Client: The target is an ArsR family transcriptional regulator from Actinomycetes, possibly just one domain: MIEYEGQRSGETPEVHAPAAALFHGLADPTRLMILEHLRSGEHKVKELTDHLGLAQSTVSAHLSCLRDCGLVVSRPAGRASMYSLANAQLLFALLDDANHYIGLSSSHELDTHDFAEIHGNESTLGATL

The starting binder is an antibody Fv: VH: QVQLQESGPGLVAPSQSLSITCTVSGFSLTFYAVNWVRQPPGKGLEWLGMIAIDGSTNYNSALKSRLSISKDNSKSQVFLKMNSLHTDDTARYYCARNYYGAMDYWGQGTTVTVSS VL: DIVLTQSPASLSASVGETVTITCRASGNIGDSLAWYQQKQGKSPQLLVYYADTLLDGVPSRFSGSGSGTQYSLKINSLQPDDFGSYYCQHYGTFPHTFGGGTKLEIK

A model of the two together, with the target as the first chain:
């Protein structure tokens, strides 16, 4: 009776392949910005390109990479695909830890824009981001 | 508070170059694209171009050969340069924050007069 | 380039009236259309994007509608503060362009 198969985990480079793929997906500033934007909810590719000012082919390639790495999911909505974070809570906990490791406090540009502030009324932080 | 403020030369001679600086605060240029728009006196709005978060640019087709938009993320500044000025380039120049392709926050604008 | 044609070029109306301004695109822009208000001497201010999405803080008497090449801004129960110029702008493709504007004047 020999049970050696259960001991291979953690002993070979292949056990790290899933984590390596995840970190590869995160290892791009533009992909990190796309992930930050998806924090506000699901979006079409067109909305991401419109907001970030990027070419559609650029955003589509990044979204494909993020989906292949398990960081985003897509669902059909008519002819468009809606993209969202696969697990926002885990992702941003991981990114917060990465920022602490780097020695930087997590500083996200919390953006609200609001008609009242532009027109002289007080703004509400976090109304849009 | 989200703010944008344009700073330009005021008066410029024809055939010279225009440089305008947009200084932003309350948001990051790594997260928002920025547009440039102008408005000649008594006339409508004209889109000049946009700089994306990654520094790539798109320009008004008619003005493309004379325009250059750049930025410095660390200084929170966006720059507009226009060469070979004509008197028709007299206008109020705005920078505006991109929001899903629209422009949700605008600077007060700076007037540039192109005259001998 | 996509040309936006606004109608009417000017419009007179009284406080309390409902007005509609139209914007026609020379090609399909996929609802990538915004509306702006500009009061004399001031910067433009965004009202609506994606044809019908009202920016937070904009009064609900403003509404956008349309699709494809035909778009409208409706202002219910005009207030004194609503008089000024209105512009449509598309971002369906580059370059972005503005309509020619509509001046809304008090009757």
């Amino acid at each position: 009776m020999i049970e050696y198969e259960g001991q291979r985990s953690g002993e070979t480079p292949e056990v790290h392949a899933p984590a390596a793929a995840l970190f590869h997906g995160l290892a791009d500033p533009t992909r990190l910005m796309i992930l930050e934007h998806l924090r506000s909810g699901e979006h079409k590719v067109k909305e991401l390109t419109d907001h970030l000012g990027l070419a559609q082919s650029t955003v589509s390639a990044h979204l494909s990479c993020l989906r292949d790495c398990g960081l985003v999911v897509s669902r059909p909505a008519g002819r468009a695909s809606m993209y969202s974070l696969a697990n926002a809570q885990l992702l941003f906990a991981l990114l917060d830890d990465a920022n602490h490791y780097i020695g930087l406090s997590s500083s996200h540009e919390l953006d609200t824009h609001d008609f009242a502030e532009i027109h002289g009324n007080e703004s509400t932080l976090g109304a849009t981001l | 508070q989200v703010q944008l403020q344009e700073s330009g030369p005021g008066l410029v001679a024809p055939s010279q170059s225009l440089s305008i600086t947009c200084t932003v605060s309350g948001f990051s240029l790594t997260f928002y694209a920025v547009n440039w728009v102008r408005q000649p006196p008594g006339k409508g709005l004209e889109w000049l171009g946009m700089i994306a978060i990654d520094g790539s640019t798109n320009y008004n087709s008619a003005l493309k050969s004379r325009l250059s938009i750049s930025k410095d993320n660390s200084k929170s500044q966006v720059f507009l340069k226009m060469n070979s000025l004509h008197t028709d380039d007299t206008a109020r120049y705005y920078c505006a924050r991109n929001y899903y392709g629209a422009m949700d926050y605008w600077g007060q604008g700076t007037t540039v007069t192109v005259s001998s | 380039d996509i040309v936006l044609t606004q109608s009417p070029a000017s419009l007179s109306a009284s406080v309390g009236e409902t007005v509609t301004i139209t914007c026609r695109a020379s090609g399909n822009i996929g609802d990538s259309l915004a509306w702006y208000q500009q009061k004399q001497g001031k910067s433009p201010q965004l009202l609506v994007y994606y044809a019908d999405t009202l920016l937070d803080g904009v009064p609900s008497r403003f509404s956008g509608s349309g699709s494809g090449t035909q778009y409208s801004l409706k202002i219910n129960s005009l207030q004194p503060d609503d008089f000024g110029s209105y512009y449509c702008q598309h971002y369906g493709t580059f370059p972005h362009t503005f309509g020619g504007g509509t001046k809304l004047e008090i009757k």

Where do they meet?

Consultant: The site comprises the target's helical residues T30, M33, E36, H37, K46, E47, D50, H51, L52 and T58, plus loop residues H43, G53 and L54. Antibody residues carry H: or L: for heavy or light chain and are numbered sequentially along each; unprefixed residues are the target's. Every structure and effect on binding here comes from computation, not from experiment.

Client: What happens with H:T30R and H:D54N?

Consultant: H:T30 in CDR-H1 grazes M33, and H:D54 in CDR-H2 rests against L54. The variant ranks better and becomes the working design. Both new residues keep those contacts, which leaves the gain unexplained. The pose shifts, and H:R97 loses its salt bridge to D111, while H:Y99 and H:D104 lose interactions with H113.

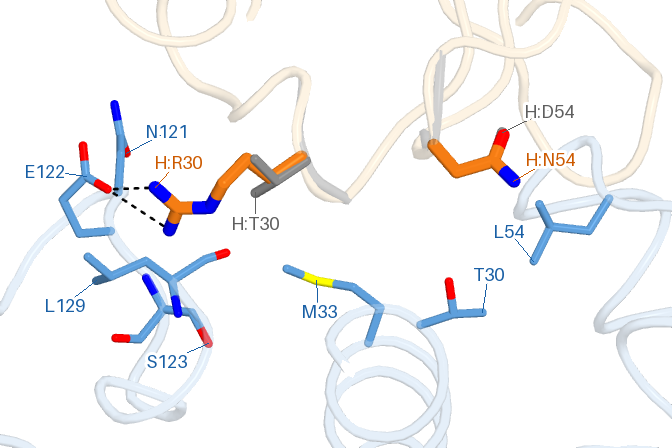
H:T30R and H:D54N near M33 and L54, with old side chains gray, new ones orange and target residues blue. The close-ups each come from a single predicted structure, whose polar contacts are dashed; the text follows the consensus of the predictions, so the two can differ.

Client: How about H:G26I with L:Y50S?

Consultant: H:G26 only brushes N121, whereas L:Y50 in CDR-L2 lies against E47 and hydrogen-bonds to D50. Predicted binding is much weaker, with no reliable pose from which to read new contacts. Serine probably cannot replace tyrosine's reach and surface, though losing the flexible glycine could also matter.

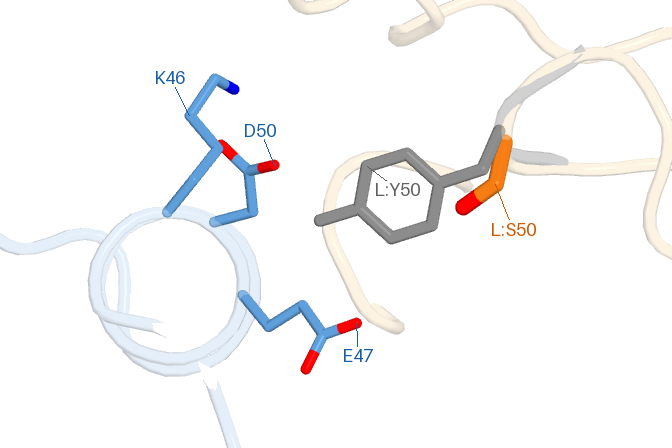
L:Y50S beside K46, E47 and D50, overlaid on the earlier pose.

Client: And H:R30L, H:F31I and H:Y99S together?

Consultant: H:R30 skims M33, H:F31 packs against it, and H:Y99 in CDR-H3 leans on H51. This variant comes out far behind in the prediction. Its placement is uncertain, but removing two aromatic rings may cost too much packing.

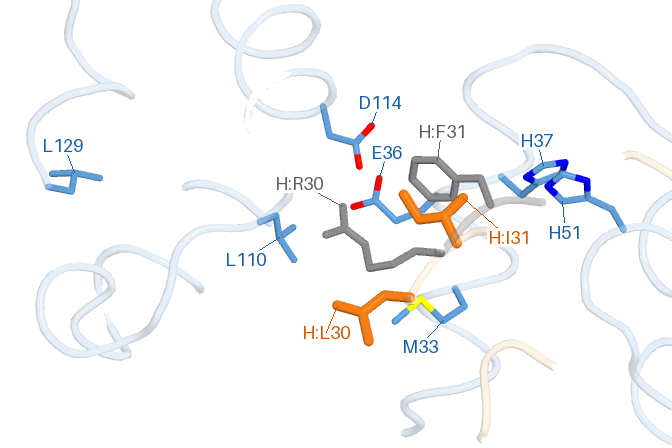
H:F31I and H:R30L, with M33, E36, H37 and H51.

Client: What about H:Y100F and L:Y50F?

Consultant: H:Y100 contacts H37, H43, E47 and H51, hydrogen-bonding to H37 and, through its backbone, to H51. L:Y50 has its hydrogen bond to D50. The pair is predicted to destabilize the complex severely, and no dependable pose emerges. Phenylalanine keeps each ring but lacks the hydroxyl, suggesting that at least one hydroxyl matters on this polar surface.

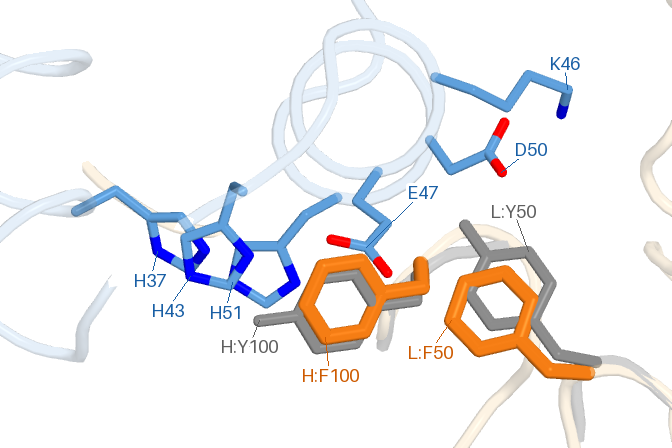
H:Y100F and L:Y50F overlaid on the earlier pose, near H37, E47, D50 and H51.

Client: Suppose we use H:R30K and H:N54K?

Consultant: H:R30 lies at the edge of M33, and H:N54 sits against L54. The variant ranks far worse, without a trustworthy pose. The first substitution conserves charge, so the long, positive lysine near L54 is a plausible culprit, but neither change is isolated.

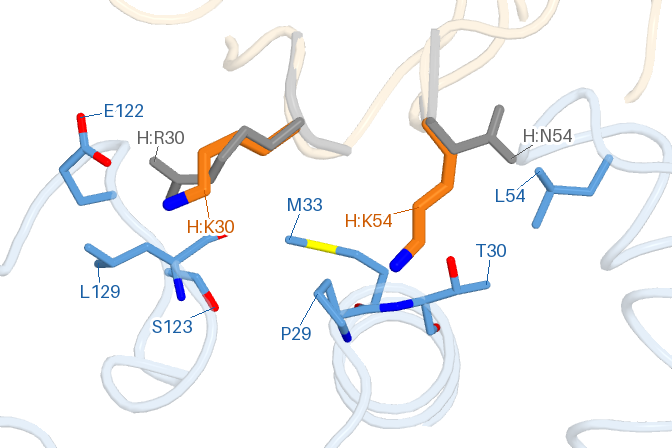
H:R30K and H:N54K overlaid on the earlier pose, near T30, M33 and L54.

Client: What do H:Y99H and H:Y100N do?

Consultant: Both tyrosines touch H51, and H:Y100 also reaches H37, H43 and E47. Replacing them is predicted to impair binding greatly. The new contacts are unresolved; smaller polar side chains probably cover less of this histidine-rich patch.

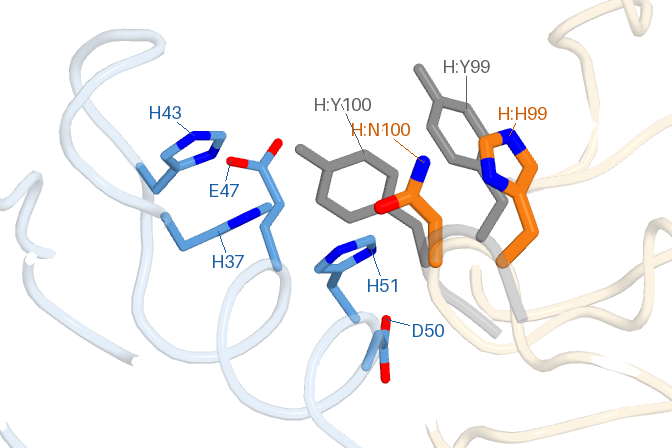
H:Y99H and H:Y100N among H37, H43, E47, D50 and H51.

Client: How do H:F31K and H:Y32F fare?

Consultant: In CDR-H1, H:F31 rests on M33 and H:Y32 on H51. The variant comes out ahead in the prediction, so both substitutions enter the working design. H:K31 still packs against M33, and H:F32 against H51. Lysine's hydrocarbon stem may stand in for the ring while its charge suits nearby E36, although no salt bridge appears in this model. Either substitution could be responsible.

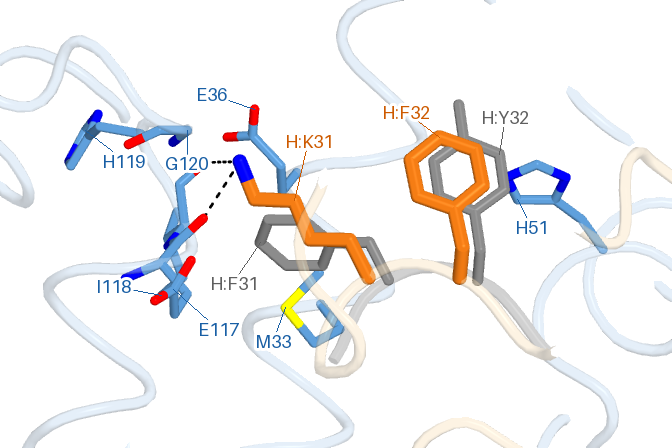
H:F31K and H:Y32F beside M33, E36 and H51.

Client: And H:A52G, H:N54D and L:Y91N?

Consultant: H:A52 sits against G53, H:N54 against L54, and L:Y91 in CDR-L3 against D50. Together they are predicted to stabilize the complex, and all are kept, restoring the original H:D54.

H:G52 only grazes L52 and G53, H:D54 stays on L54, and L:N91 hydrogen-bonds to D50. The pose shifts: H:S56 gains a hydrogen bond to the G53 backbone, L:D31 forms a salt bridge with K46, and L:Y50 packs against D50. H:K31 now also pairs with E36. Trimming bulk may let the antibody settle into these polar contacts, but the credit belongs to the combination.

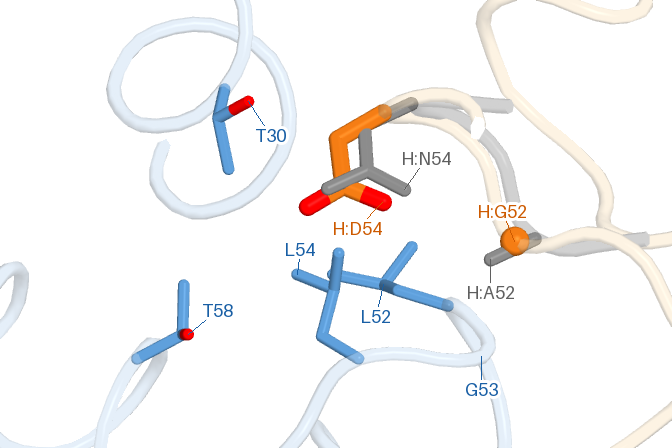
H:N54D and H:A52G near L52, G53 and L54.

Client: What about H:A33V, H:Y100L and H:G101V?

Consultant: H:A33 lightly touches H51, L52 and G53. H:Y100 occupies the histidine patch, and H:G101 makes a backbone-to-backbone hydrogen bond with D50. Predicted binding is far weaker, and the pose is unreliable. Leucine cannot make a side-chain hydrogen bond to H37, and the branched valines may crowd the target's backbone.

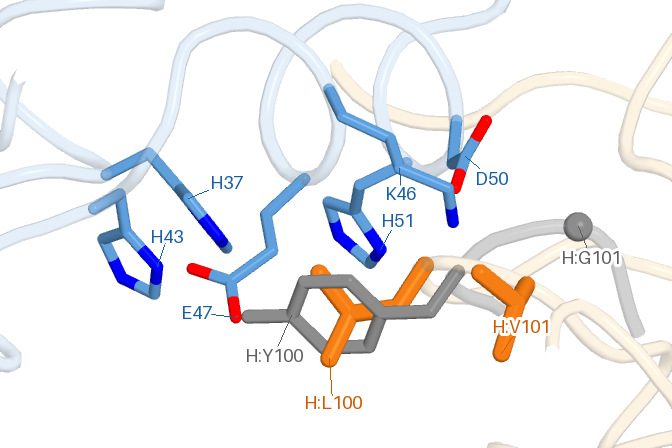
H:Y100L and H:G101V overlaid on the earlier pose, near H37, D50 and H51.

Client: What follows from H:K31R with H:A33L?

Consultant: H:K31 packs on M33 and forms the E36 salt bridge, while H:A33 borders H51 through G53. The variant falls well behind in the prediction, with no credible pose. Arginine retains the positive charge, so I suspect leucine's bulk, though arginine's shape could contribute.

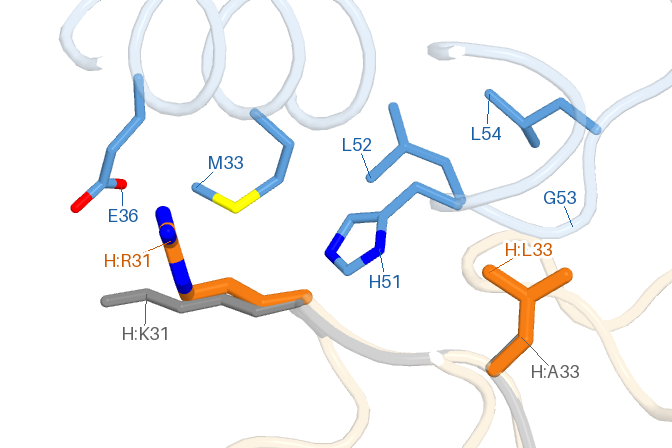
H:K31R and H:A33L overlaid on the earlier pose, near M33, E36 and H51 through L54.

Client: And H:K31S, L:S32W and L:N91R?

Consultant: H:K31 engages M33 and E36, L:S32 in CDR-L1 hydrogen-bonds to K46, and L:N91 does so to D50. These substitutions are predicted to destabilize the complex sharply. The geometry is uncertain, but serine gives up the salt bridge, and tryptophan and arginine may be too large where short polar residues fit.

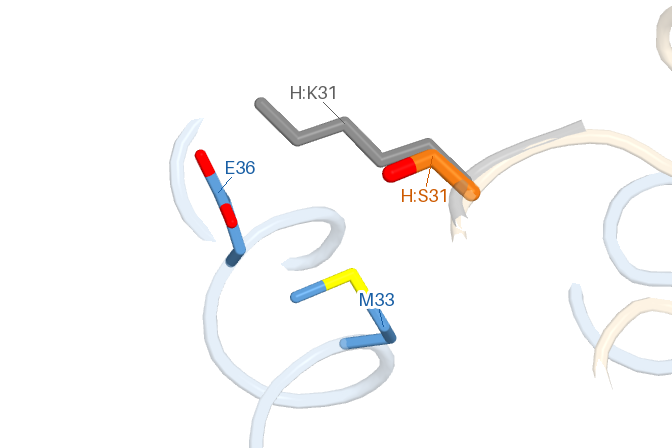
H:K31S overlaid on the earlier pose, beside M33 and E36.

Client: How does H:R30I do with H:Y100R?

Consultant: H:R30 has marginal contact with M33, and H:Y100 spans H37, H43, E47 and H51. The variant ranks much worse and cannot be placed with confidence. Arginine might seem to suit E47, but it probably cannot reproduce tyrosine's fit among the histidines. The isoleucine's share is unknown.

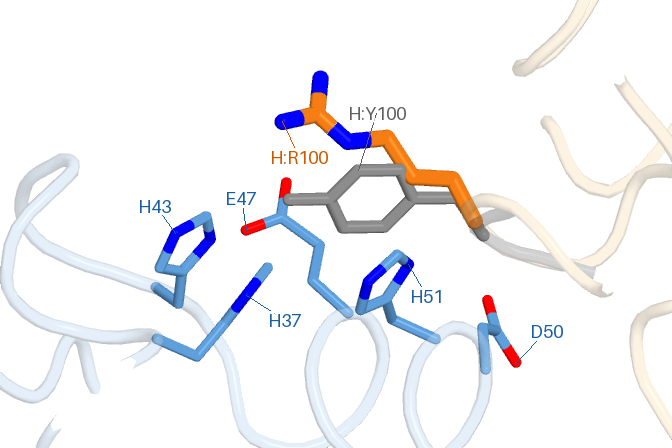
H:Y100R overlaid on the earlier pose, among H37, H43, E47 and H51.

Client: What if we make H:R30F and H:A33F?

Consultant: Both old residues make only glancing contacts, H:R30 with M33 and H:A33 with H51 through G53. The pair is predicted to impair binding heavily, leaving no convincing pose. Light contact need not mean spare room: a ring at H:33 may collide with the target or neighboring antibody loops.

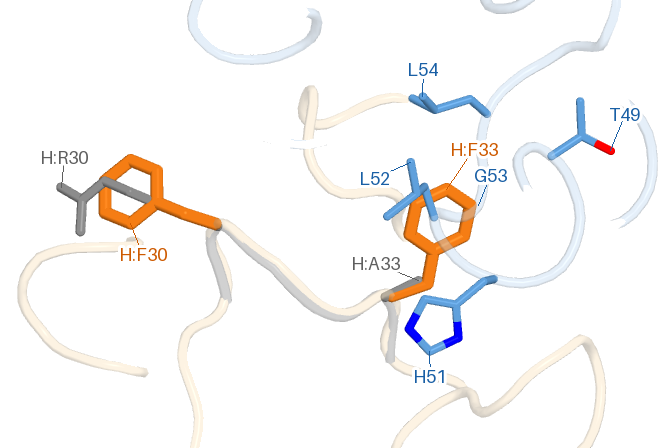
H:A33F and H:R30F overlaid on the earlier pose, with H51, L52, G53 and L54.

Client: And H:Y100S with L:S32D?

Consultant: H:Y100 packs among the histidines and bonds to H37, while L:S32 bonds to K46. Predicted binding is considerably weaker, and the contacts cannot be established. Serine's hydroxyl is probably too short to replace tyrosine's. Aspartate could pair with K46, but might be repelled by E47 and D50.

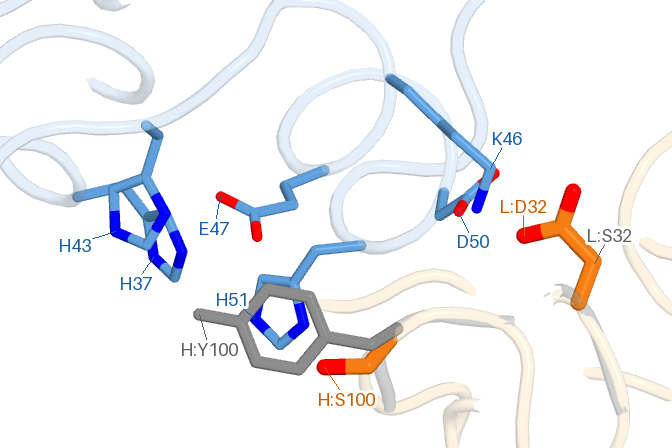
H:Y100S and L:S32D overlaid on the earlier pose, near H37, K46, E47 and D50.

Client: What about H:A33V and H:Y99G?

Consultant: H:A33 skirts H51 through G53, and H:Y99 lies against H51. This variant ranks far worse, with no settled pose. Glycine removes the ring and may loosen CDR-H3, while valine may again cause crowding.

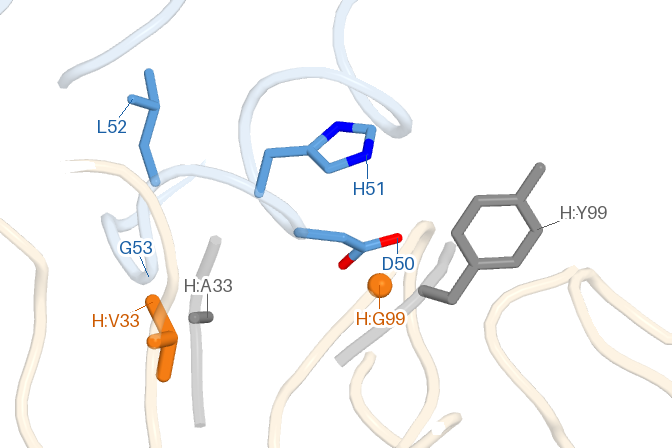
H:A33V and H:Y99G near D50, H51, L52 and G53.

Client: Which design is best overall?

Consultant: The working design carrying H:T30R, H:F31K, H:Y32F, H:A52G and L:Y91N. It ranks far better than the start, with moderate confidence in its predicted interface. Its sequence is: VH: QVQLQESGPGLVAPSQSLSITCTVSGFSLRKFAVNWVRQPPGKGLEWLGMIGIDGSTNYNSALKSRLSISKDNSKSQVFLKMNSLHTDDTARYYCARNYYGAMDYWGQGTTVTVSS VL: DIVLTQSPASLSASVGETVTITCRASGNIGDSLAWYQQKQGKSPQLLVYYADTLLDGVPSRFSGSGSGTQYSLKINSLQPDDFGSYYCQHNGTFPHTFGGGTKLEIK

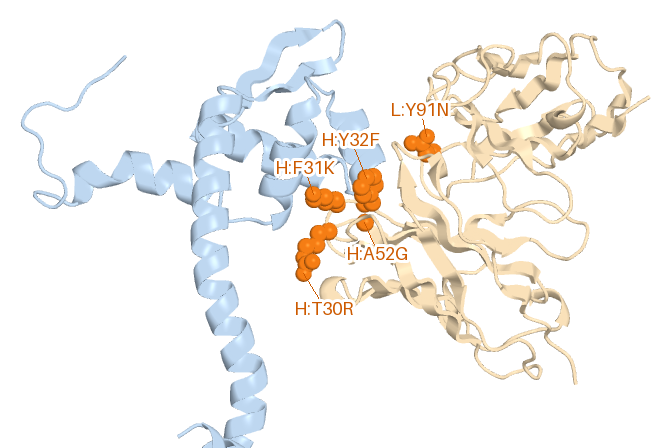
The final complex, with the target pale blue, the binder pale orange and side chains that differ from the start as orange spheres.

Client: So what does this target want from a binder?

Consultant: The predictions favor aromatic cover for H51, from H:F32, H:Y99 and H:Y100, with the last also hydrogen-bonding to H37. They favor hydrogen-bond donors around D50, namely L:Y50, L:N91 and the H:G101 backbone, while H:N98 bonds to the backbone of D50 and H51. Complementary charges flank this center: H:K31 meets E36, and L:D31 meets K46, supported by the small, polar L:S32. Hydrophobic H:I53 covers M33, L52 and L54, and H:S56 bonds to the G53 backbone.

They also favor small residues at H:33, H:52 and H:101. Avoid enlarging H:A33, replacing H:Y99, H:Y100 or L:Y50, or putting bulky or acidic residues at L:32. Every variant doing so ranks far worse, though each carries several substitutions, so these position-by-position preferences remain inferences.